# Reading the interface of a recombinase minibinder

The target is a recombinase from Gammaproteobacteria, possibly a single domain of it.

Target sequence: MNKADKARFDALTDQGCIVCRLVLSVWTPPDIHHLRSGVGMGQRSGHERTIPLCHTHHQGQWGIHAMGTRAWEAHFGYSEERLLTITNALLRGEQCEA

Starting minibinder: SDEEEVQKKYDKLQKKIHKFYKMMTKFKMSLASGHNGGGKNSKIMEKLEKMKKELKKEYQEIMRKIRKLHRRRRRRFFFFFD

Predicted structure:
Amino acid sequence: MNKADKARFDALTDQGCIVCRLVLSVWTPPDIHHLRSGVGMGQRSGHERTIPLCHTHHQGQWGIHAMGTRAWEAHFGYSEERLLTITNALLRGEQCEA
Amino acid sequence: SDEEEVQKKYDKLQKKIHKFYKMMTKFKMSLASGHNGGGKNSKIMEKLEKMKKELKKEYQEIMRKIRKLHRRRRRRFFFFFD
Repeated sequence: MNKADKARFDALTDQGCIVCRLVLSVWTPPDIHHLRSGVGMGQRSGHERTIPLCHTHHQGQWGIHAMGTRAWEAHFGYSEERLLTITNALLRGEQCEA
Repeated sequence: SDEEEVQKKYDKLQKKIHKFYKMMTKFKMSLASGHNGGGKNSKIMEKLEKMKKELKKEYQEIMRKIRKLHRRRRRRFFFFFD
């Protein structure tokens, strides 16, 4: 059992959906979304390459899986990589506040 | 039941978020058409901001109720409706 992965995923859940946070300034319960960029290089899916997305923005009709990555990024104005950067920055800020 | 009432409010909220995102798309298309400084873009932005504030309030109310139910039951059972 990888303790670092569990700690990250718990922190992502506490953070809430990153799209709901950025668009609406609200917490919603997220799924853990593994970034699709960089996939297919034969590398392990990085547990640190994850962002929190609620069902609406993950697999629902406005979700990245339903719209496809390019259309989704164009609609919301954020790339997966930028969202990952923002997500990680928020995690570091929450850790410092404790 | 309280769970059924929360589910109904969540379903209605999903319809409102759909309208909001469709209007965002129309706003982006209006901006891309090059009609700068038009009163229509200002009115669309104002309506989007009003819709966003309403969505925020409704989401916060529903999430507060769901979090309360989660503490009592220790499980997430209302989060995945679609």

The 82-residue binder meets the target with two helices. On helix 1, Q14, H18, Y21, T25 and K28 hydrogen-bond to target T56, W62, H57 and H75. On helix 2, K52, L55, K56, Y59, Q60, M63 and R67 lie along the target stretch from L24 to P29.

All structures and binding changes here come from computation, with nothing measured in a lab. Each step makes replacements in the baseline, the best binder so far, and is compared with it.

## Step 1: Y21M+R76N

Problem: What is the expected binding outcome of Y21M+R76N?

Solution: Probably much diminished binding. On helix 1, Y21 hydrogen-bonds to target H57 and rests against H57, W62 and F76. Methionine lacks both its ring and its hydroxyl. Binder R76 has no lasting contact, so position 21 is the likelier cause, but the variant cannot be placed reliably enough to tell.

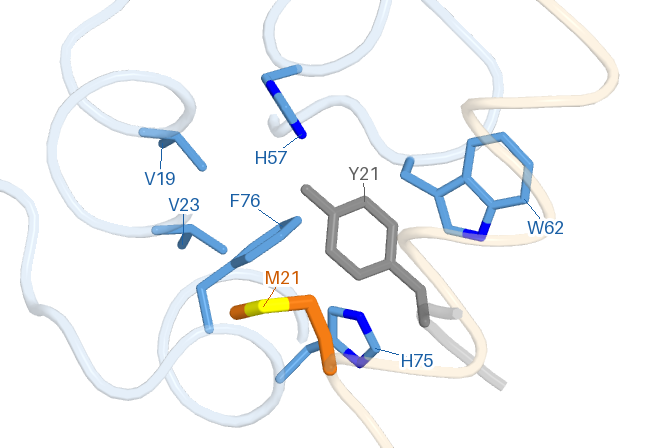
Y21M near target H57, W62 and F76, with the old side chain gray, the new one orange and target residues blue. Throughout, dashed lines are the polar contacts of just the one model drawn; only those that persist from model to model count as bonds in the text.

## Step 2: Q14E+Y59H+F80R

Problem: What affinity change is expected for Q14E+Y59H+F80R?

Solution: A large predicted decrease. Binder Q14 hydrogen-bonds to target T56, Y59 covers target L24, V26 and T28, and F80 has no regular partner. Glutamate adds a charge, and histidine offers less nonpolar surface than tyrosine. Either could matter, but no dependable arrangement emerges.

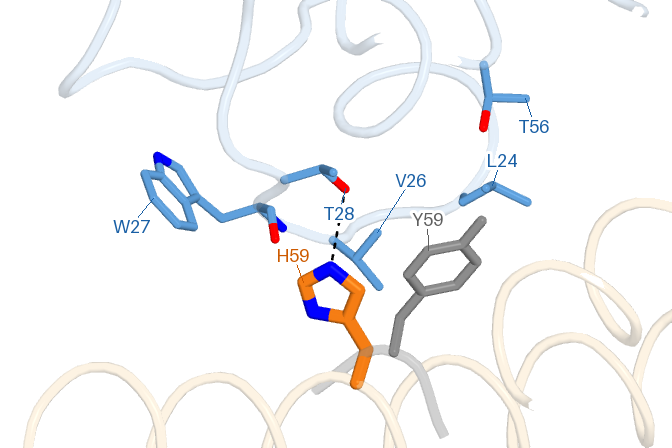
Y59H beside target L24, V26 and T28.

## Step 3: K28R+Q60H

Problem: Briefly, what should K28R+Q60H do to binding?

Solution: It is predicted to impair it severely. Binder K28 donates a hydrogen bond to the backbone of target H75, while Q60 lies against target V26. Both new side chains are bulkier at the tip, but the variant's placement is too uncertain to reveal any clash.

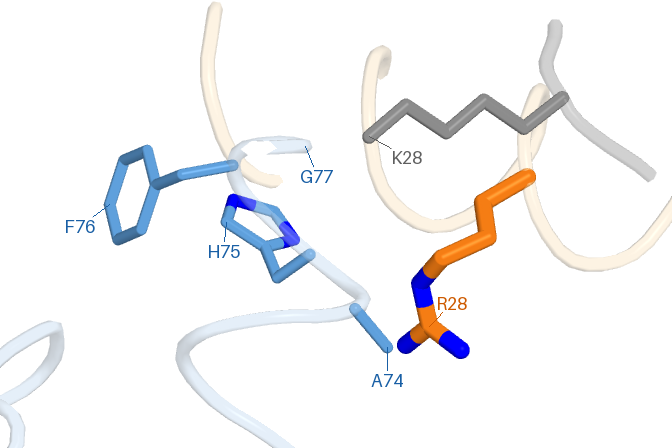
K28R near target A74, H75, F76 and G77.

## Step 4: F27L+F80R+D82N

Problem: In a short answer, what is the expected effect of F27L+F80R+D82N?

Solution: It is expected to enhance binding, and it becomes the baseline. Binder positions 27 and 80 hold no lasting target contact before or after, and terminal D82 only grazes target H55, a touch that N82 gives up. Two aromatic rings go and the charge becomes more positive, but the contacts do not explain the gain.

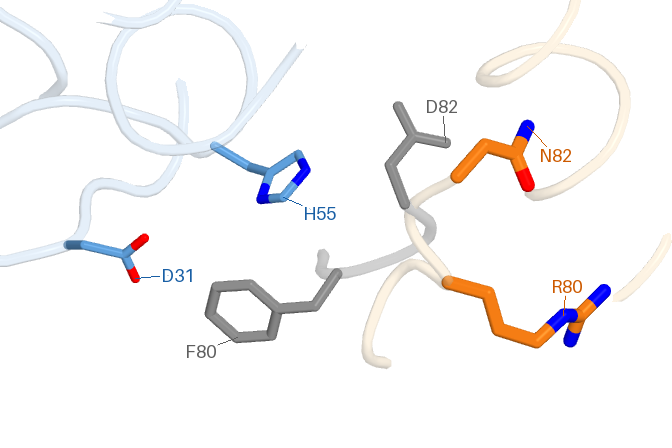
D82N and F80R with target D31 and H55.

## Step 5: H18P+F81T

Problem: Might the H18P+F81T variant be expected to bind more poorly?

Solution: Yes, far poorer binding is expected. In this baseline, H18 hydrogen-bonds to target Q61 and W62, and F81 leans on target H55. Proline cannot make those bonds and tends to break helices, while threonine removes the ring at 81. The variant finds no trustworthy position, and the two effects cannot be separated.

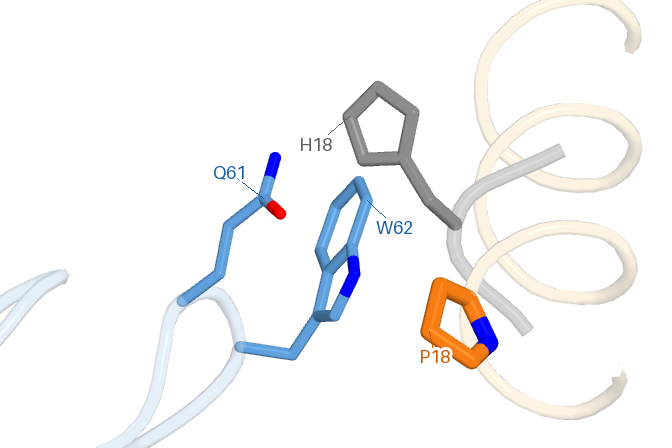
H18P beside target Q61 and W62.

## Step 6: K28R+K56R

Problem: What binding outcome is expected from K28R+K56R?

Solution: Probably unchanged binding, so the baseline stays. Binder K28 hydrogen-bonds to the backbone of target A74 and H75, which R28 merely brushes. R56 keeps the lysine's contact with target S25 and adds V26. Both sites stay positive, and the small changes may offset each other. K28R alone therefore seems unlikely to account for step 3.

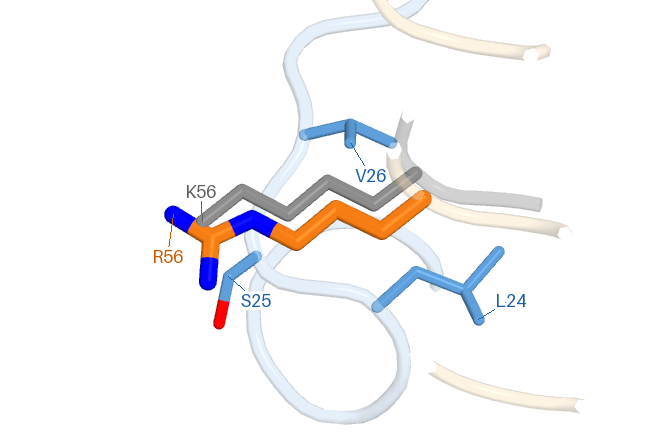
K56R beside target L24, S25 and V26.

## Step 7: Q14M+Y59M

Problem: How is affinity expected to change with Q14M+Y59M?

Solution: A steep fall is predicted. M14 loses the glutamine's hydrogen bond to target T56. M59 still meets target V26 and T28 but lets go of L24, as does binder L55. A flexible methionine may cover this nonpolar patch less well than a broad ring, though the lost bond could contribute too.

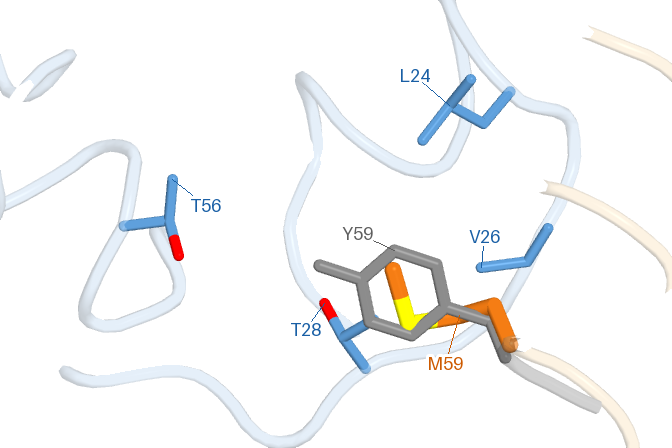
Y59M near target L24, V26 and T28.

## Step 8: F20Q+Y21I+K56E

Problem: In brief, how should F20Q+Y21I+K56E affect binding?

Solution: It is predicted to impair it greatly. The binder settles differently, with I21 against target V23, H75 and F76. The tyrosine's bond to target H57 goes, along with those from binder Q14 and H18 to target T56, Q61 and W62, although binder T25 gains one to the H75 backbone. Q20 loses the phenylalanine's slight touch on target V23, and E56 reverses a charge while moving from target S25 to V26. No single replacement can be blamed.

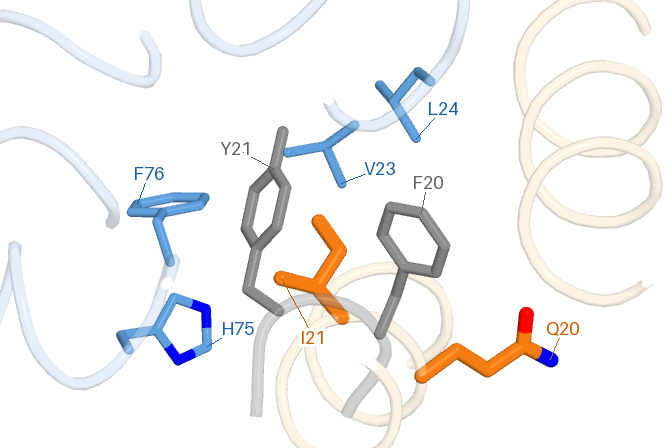
Y21I and F20Q near target V23, L24, H75 and F76, with the old binder overlaid on the new pose.

## Step 9: H18F

Problem: For a short report, what effect on binding is expected from H18F?

Solution: It is expected to diminish binding sharply. F18 still lies against target W62 but cannot form the histidine's hydrogen bonds to Q61 and W62. A new bond from binder Y10 to target T56 does not make up for it. This lone replacement suggests that position 18 needs the ring's polar nitrogens.

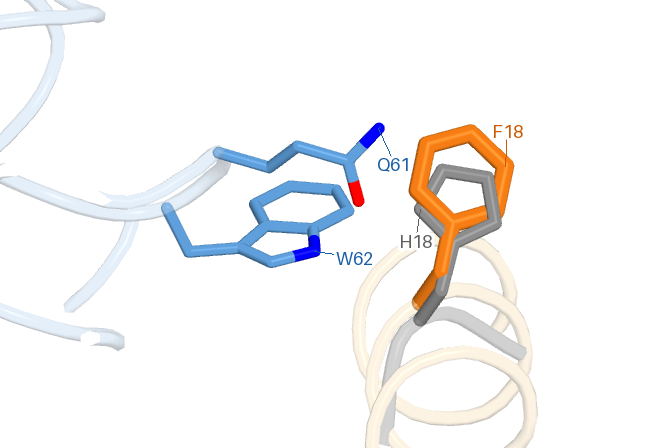
H18F beside target Q61 and W62.

## Step 10: Y10M+K52R+F81W

Problem: Might Y10M+K52R+F81W be expected to weaken binding?

Solution: Yes, much weaker binding is predicted. M10 loses the tyrosine's light contact with target T56. R52 stays on target L24 and adds a hydrogen bond to S25, while W81 moves from target H55 to T28 and C54. Despite other new contacts, binder H18 loses its bond to target Q61, and binder L55 and Y59 leave target L24. Those losses may outweigh the gains.

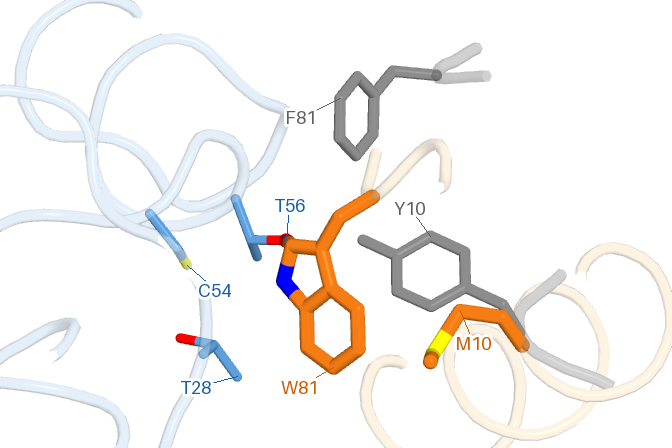
F81W and Y10M with target T28, C54 and T56, the old binder overlaid on the new pose.

## Step 11: F20M+K28D+K56L

Problem: What is the likely binding outcome of F20M+K28D+K56L?

Solution: Greatly diminished binding is predicted. Aspartate cannot donate the hydrogen bonds that binder K28 makes to the backbone of target A74 and H75. Leucine removes a positive charge beside target S25, and methionine replaces a ring that skims target V23. With no credible placement for the variant, these remain possible causes only.

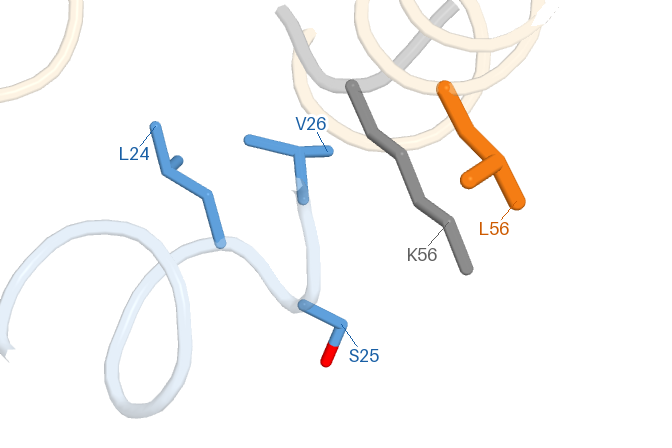
K56L near target L24, S25 and V26.

## Step 12: Y21V

Problem: What is the expected affinity change for Y21V?

Solution: A predicted increase, making this the new baseline. The tyrosine's contacts with target H57 and W62 go, and V21 nestles against target V23, H75 and F76 as the binder repositions. Binder H18 trades its hydrogen bonds to target Q61 and W62 for bonds to H57 and H75. Binder I17 gains target L24, while Q14 loses its bond to target T56.

The compact valine probably permits a better seating of helix 1. Isoleucine reaches the same residues in step 8, but without the new H18 bonds, and both it and methionine come with other replacements.

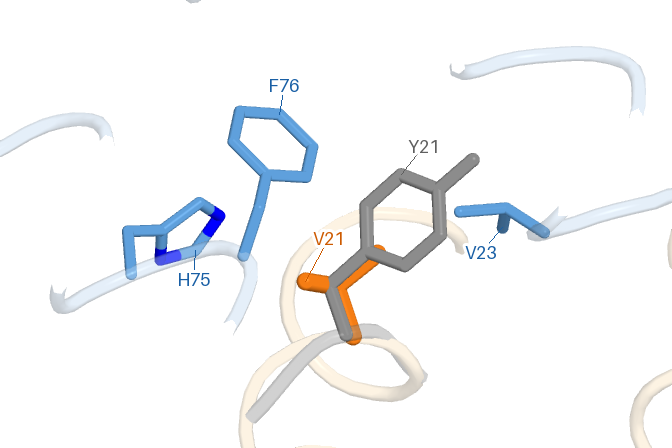
Y21V beside target V23, H75 and F76, with the old binder overlaid on the new pose.

## Step 13: M23Q+F78A

Problem: Briefly, what is expected of M23Q+F78A?

Solution: It is predicted to improve binding and is carried forward. Neither binder position, 23 on helix 1 or 78 on helix 2, keeps a contact with the target before or after. Both replacements reduce hydrophobic bulk away from the interface, but the contacts offer no explanation for the gain.

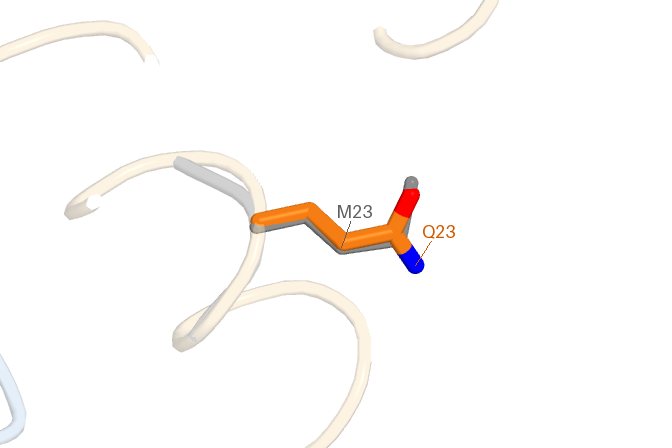
M23Q, with no target residue close enough to be drawn.

## Step 14: Q14E+K28R

Problem: What is the expected effect of Q14E+K28R?

Solution: It is expected to diminish binding. E14 rests on target W62, which the glutamine only grazes. R28 moves the lysine's backbone hydrogen bond from target G77 to F76 and lies against Y78. Binder Y10, H18 and Y59 lose their bonds to target T56, H57 and T28, respectively, which may explain the decline.

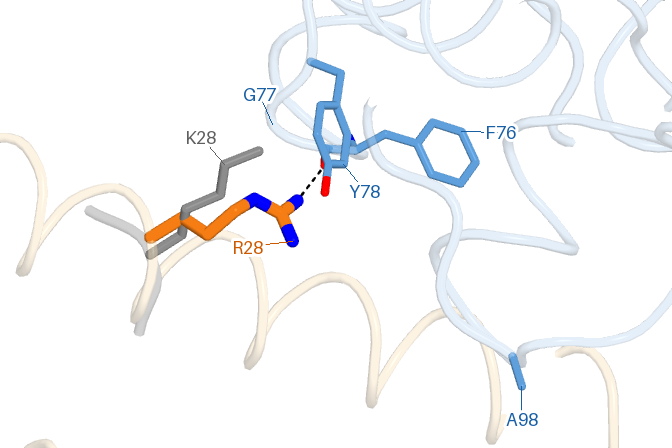
K28R near target F76, G77 and Y78.

## Step 15: I17V+K22A+L55Q

Problem: Might the I17V+K22A+L55Q variant be expected to bind less well?

Solution: Yes, poorer binding is expected. V17 still meets target L24, and Q55, like the leucine, only brushes it. A22 keeps little of the lysine's contact with target H75. Binder K28 also loses its bond to target G77, and Y59 leaves target L24. Smaller or more polar side chains may loosen the fit at both patches.

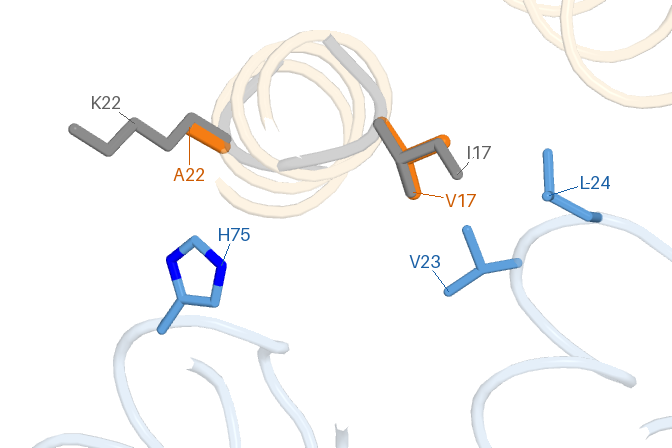
I17V and K22A near target V23, L24 and H75.

## Step 16: K56R

Problem: What is the expected binding outcome of K56R?

Solution: Probably unchanged binding, so the lysine stays. Both side chains hydrogen-bond to the backbone of target S25 and lie against V26. Either long, positive donor appears to suit this loop.

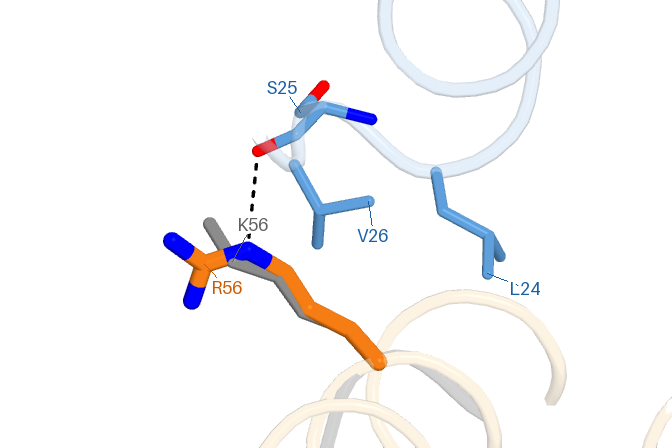
K56R beside target L24, S25 and V26.

## Step 17: K28T+Y59W

Problem: What change in affinity is expected from K28T+Y59W?

Solution: A large predicted decrease. Threonine at binder position 28 seems too short to reach the target, and the bond to the target's G77 backbone disappears. W59 covers target L24, V26 and T28 but loses the tyrosine's hydrogen bond to T28. Either loss could be responsible.

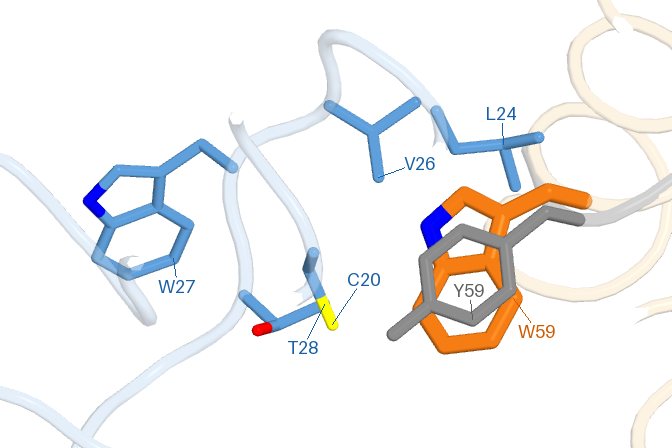
Y59W near target L24, V26 and T28.

## Step 18: F20Y+L55M+Y59R

Problem: In short, what should F20Y+L55M+Y59R do to binding?

Solution: It is predicted to impair it heavily. Binder F20 rests on target V23, L55 skims target L24, and Y59 covers target L24 and V26 while bonding to T28. A hydroxyl at 20 and a charge at 59 may suit this greasy surface poorly, but the variant's position is too uncertain to confirm that.

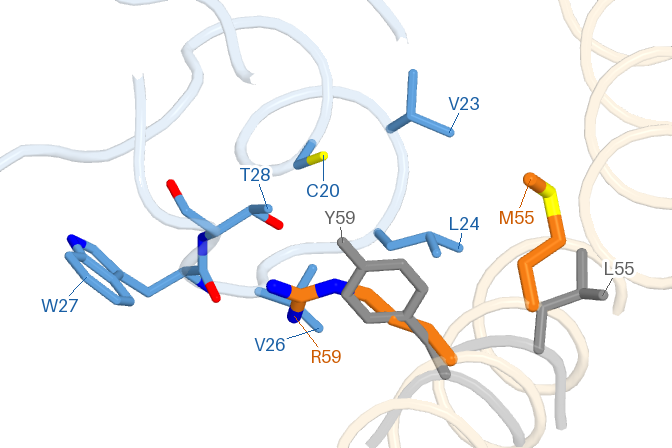
Y59R and L55M near target V23, L24, V26 and T28, with the variant overlaid on the earlier design's pose.

## The resulting design

The best design is that of step 13, carrying Y21V+M23Q+F27L+F78A+F80R+D82N. Its modelled interface is confident, and it is predicted to bind far better than the start.

Final sequence: SDEEEVQKKYDKLQKKIHKFVKQMTKLKMSLASGHNGGGKNSKIMEKLEKMKKELKKEYQEIMRKIRKLHRRRRRRFAFRFN

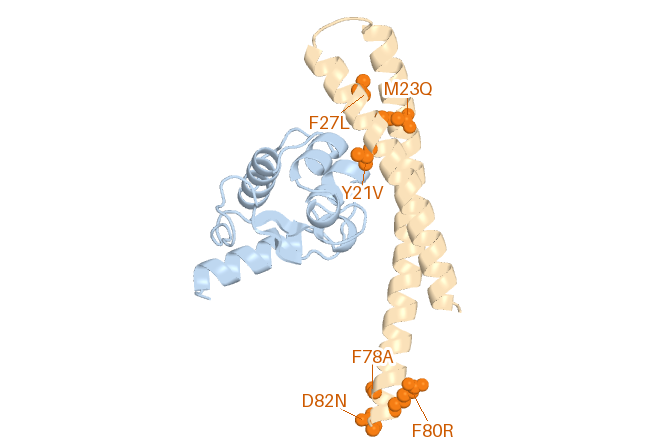
The whole final complex, with the target pale blue, the binder pale orange and side chains that differ from the start as orange spheres.

## What this target wants

On helix 1, the predictions favor a compact valine at 21 against target V23, H75 and F76, and histidine at 18 bonding to target H57 and H75. These two preferences have support from single replacements. Binder I17 and F20 supply nonpolar cover for target L24 and V23, while K22 lies against target H75. Binder Y10 donates or accepts a bond at target T56, and T25 and K28 bond to the target backbone from H75 to G77.

On helix 2, they favor tyrosine at 59, with a ring for target L24 and V26 and a hydroxyl for T28. Binder K52 and K56 bond to target S25, and arginine serves about as well at 56.

The predictions argue against phenylalanine or proline at 18, short or acidic side chains at 28, and replacing Y59, though all but H18F are judged only in combinations. Trimming hydrophobic side chains away from the interface accompanies predicted gains, for reasons the contacts leave open.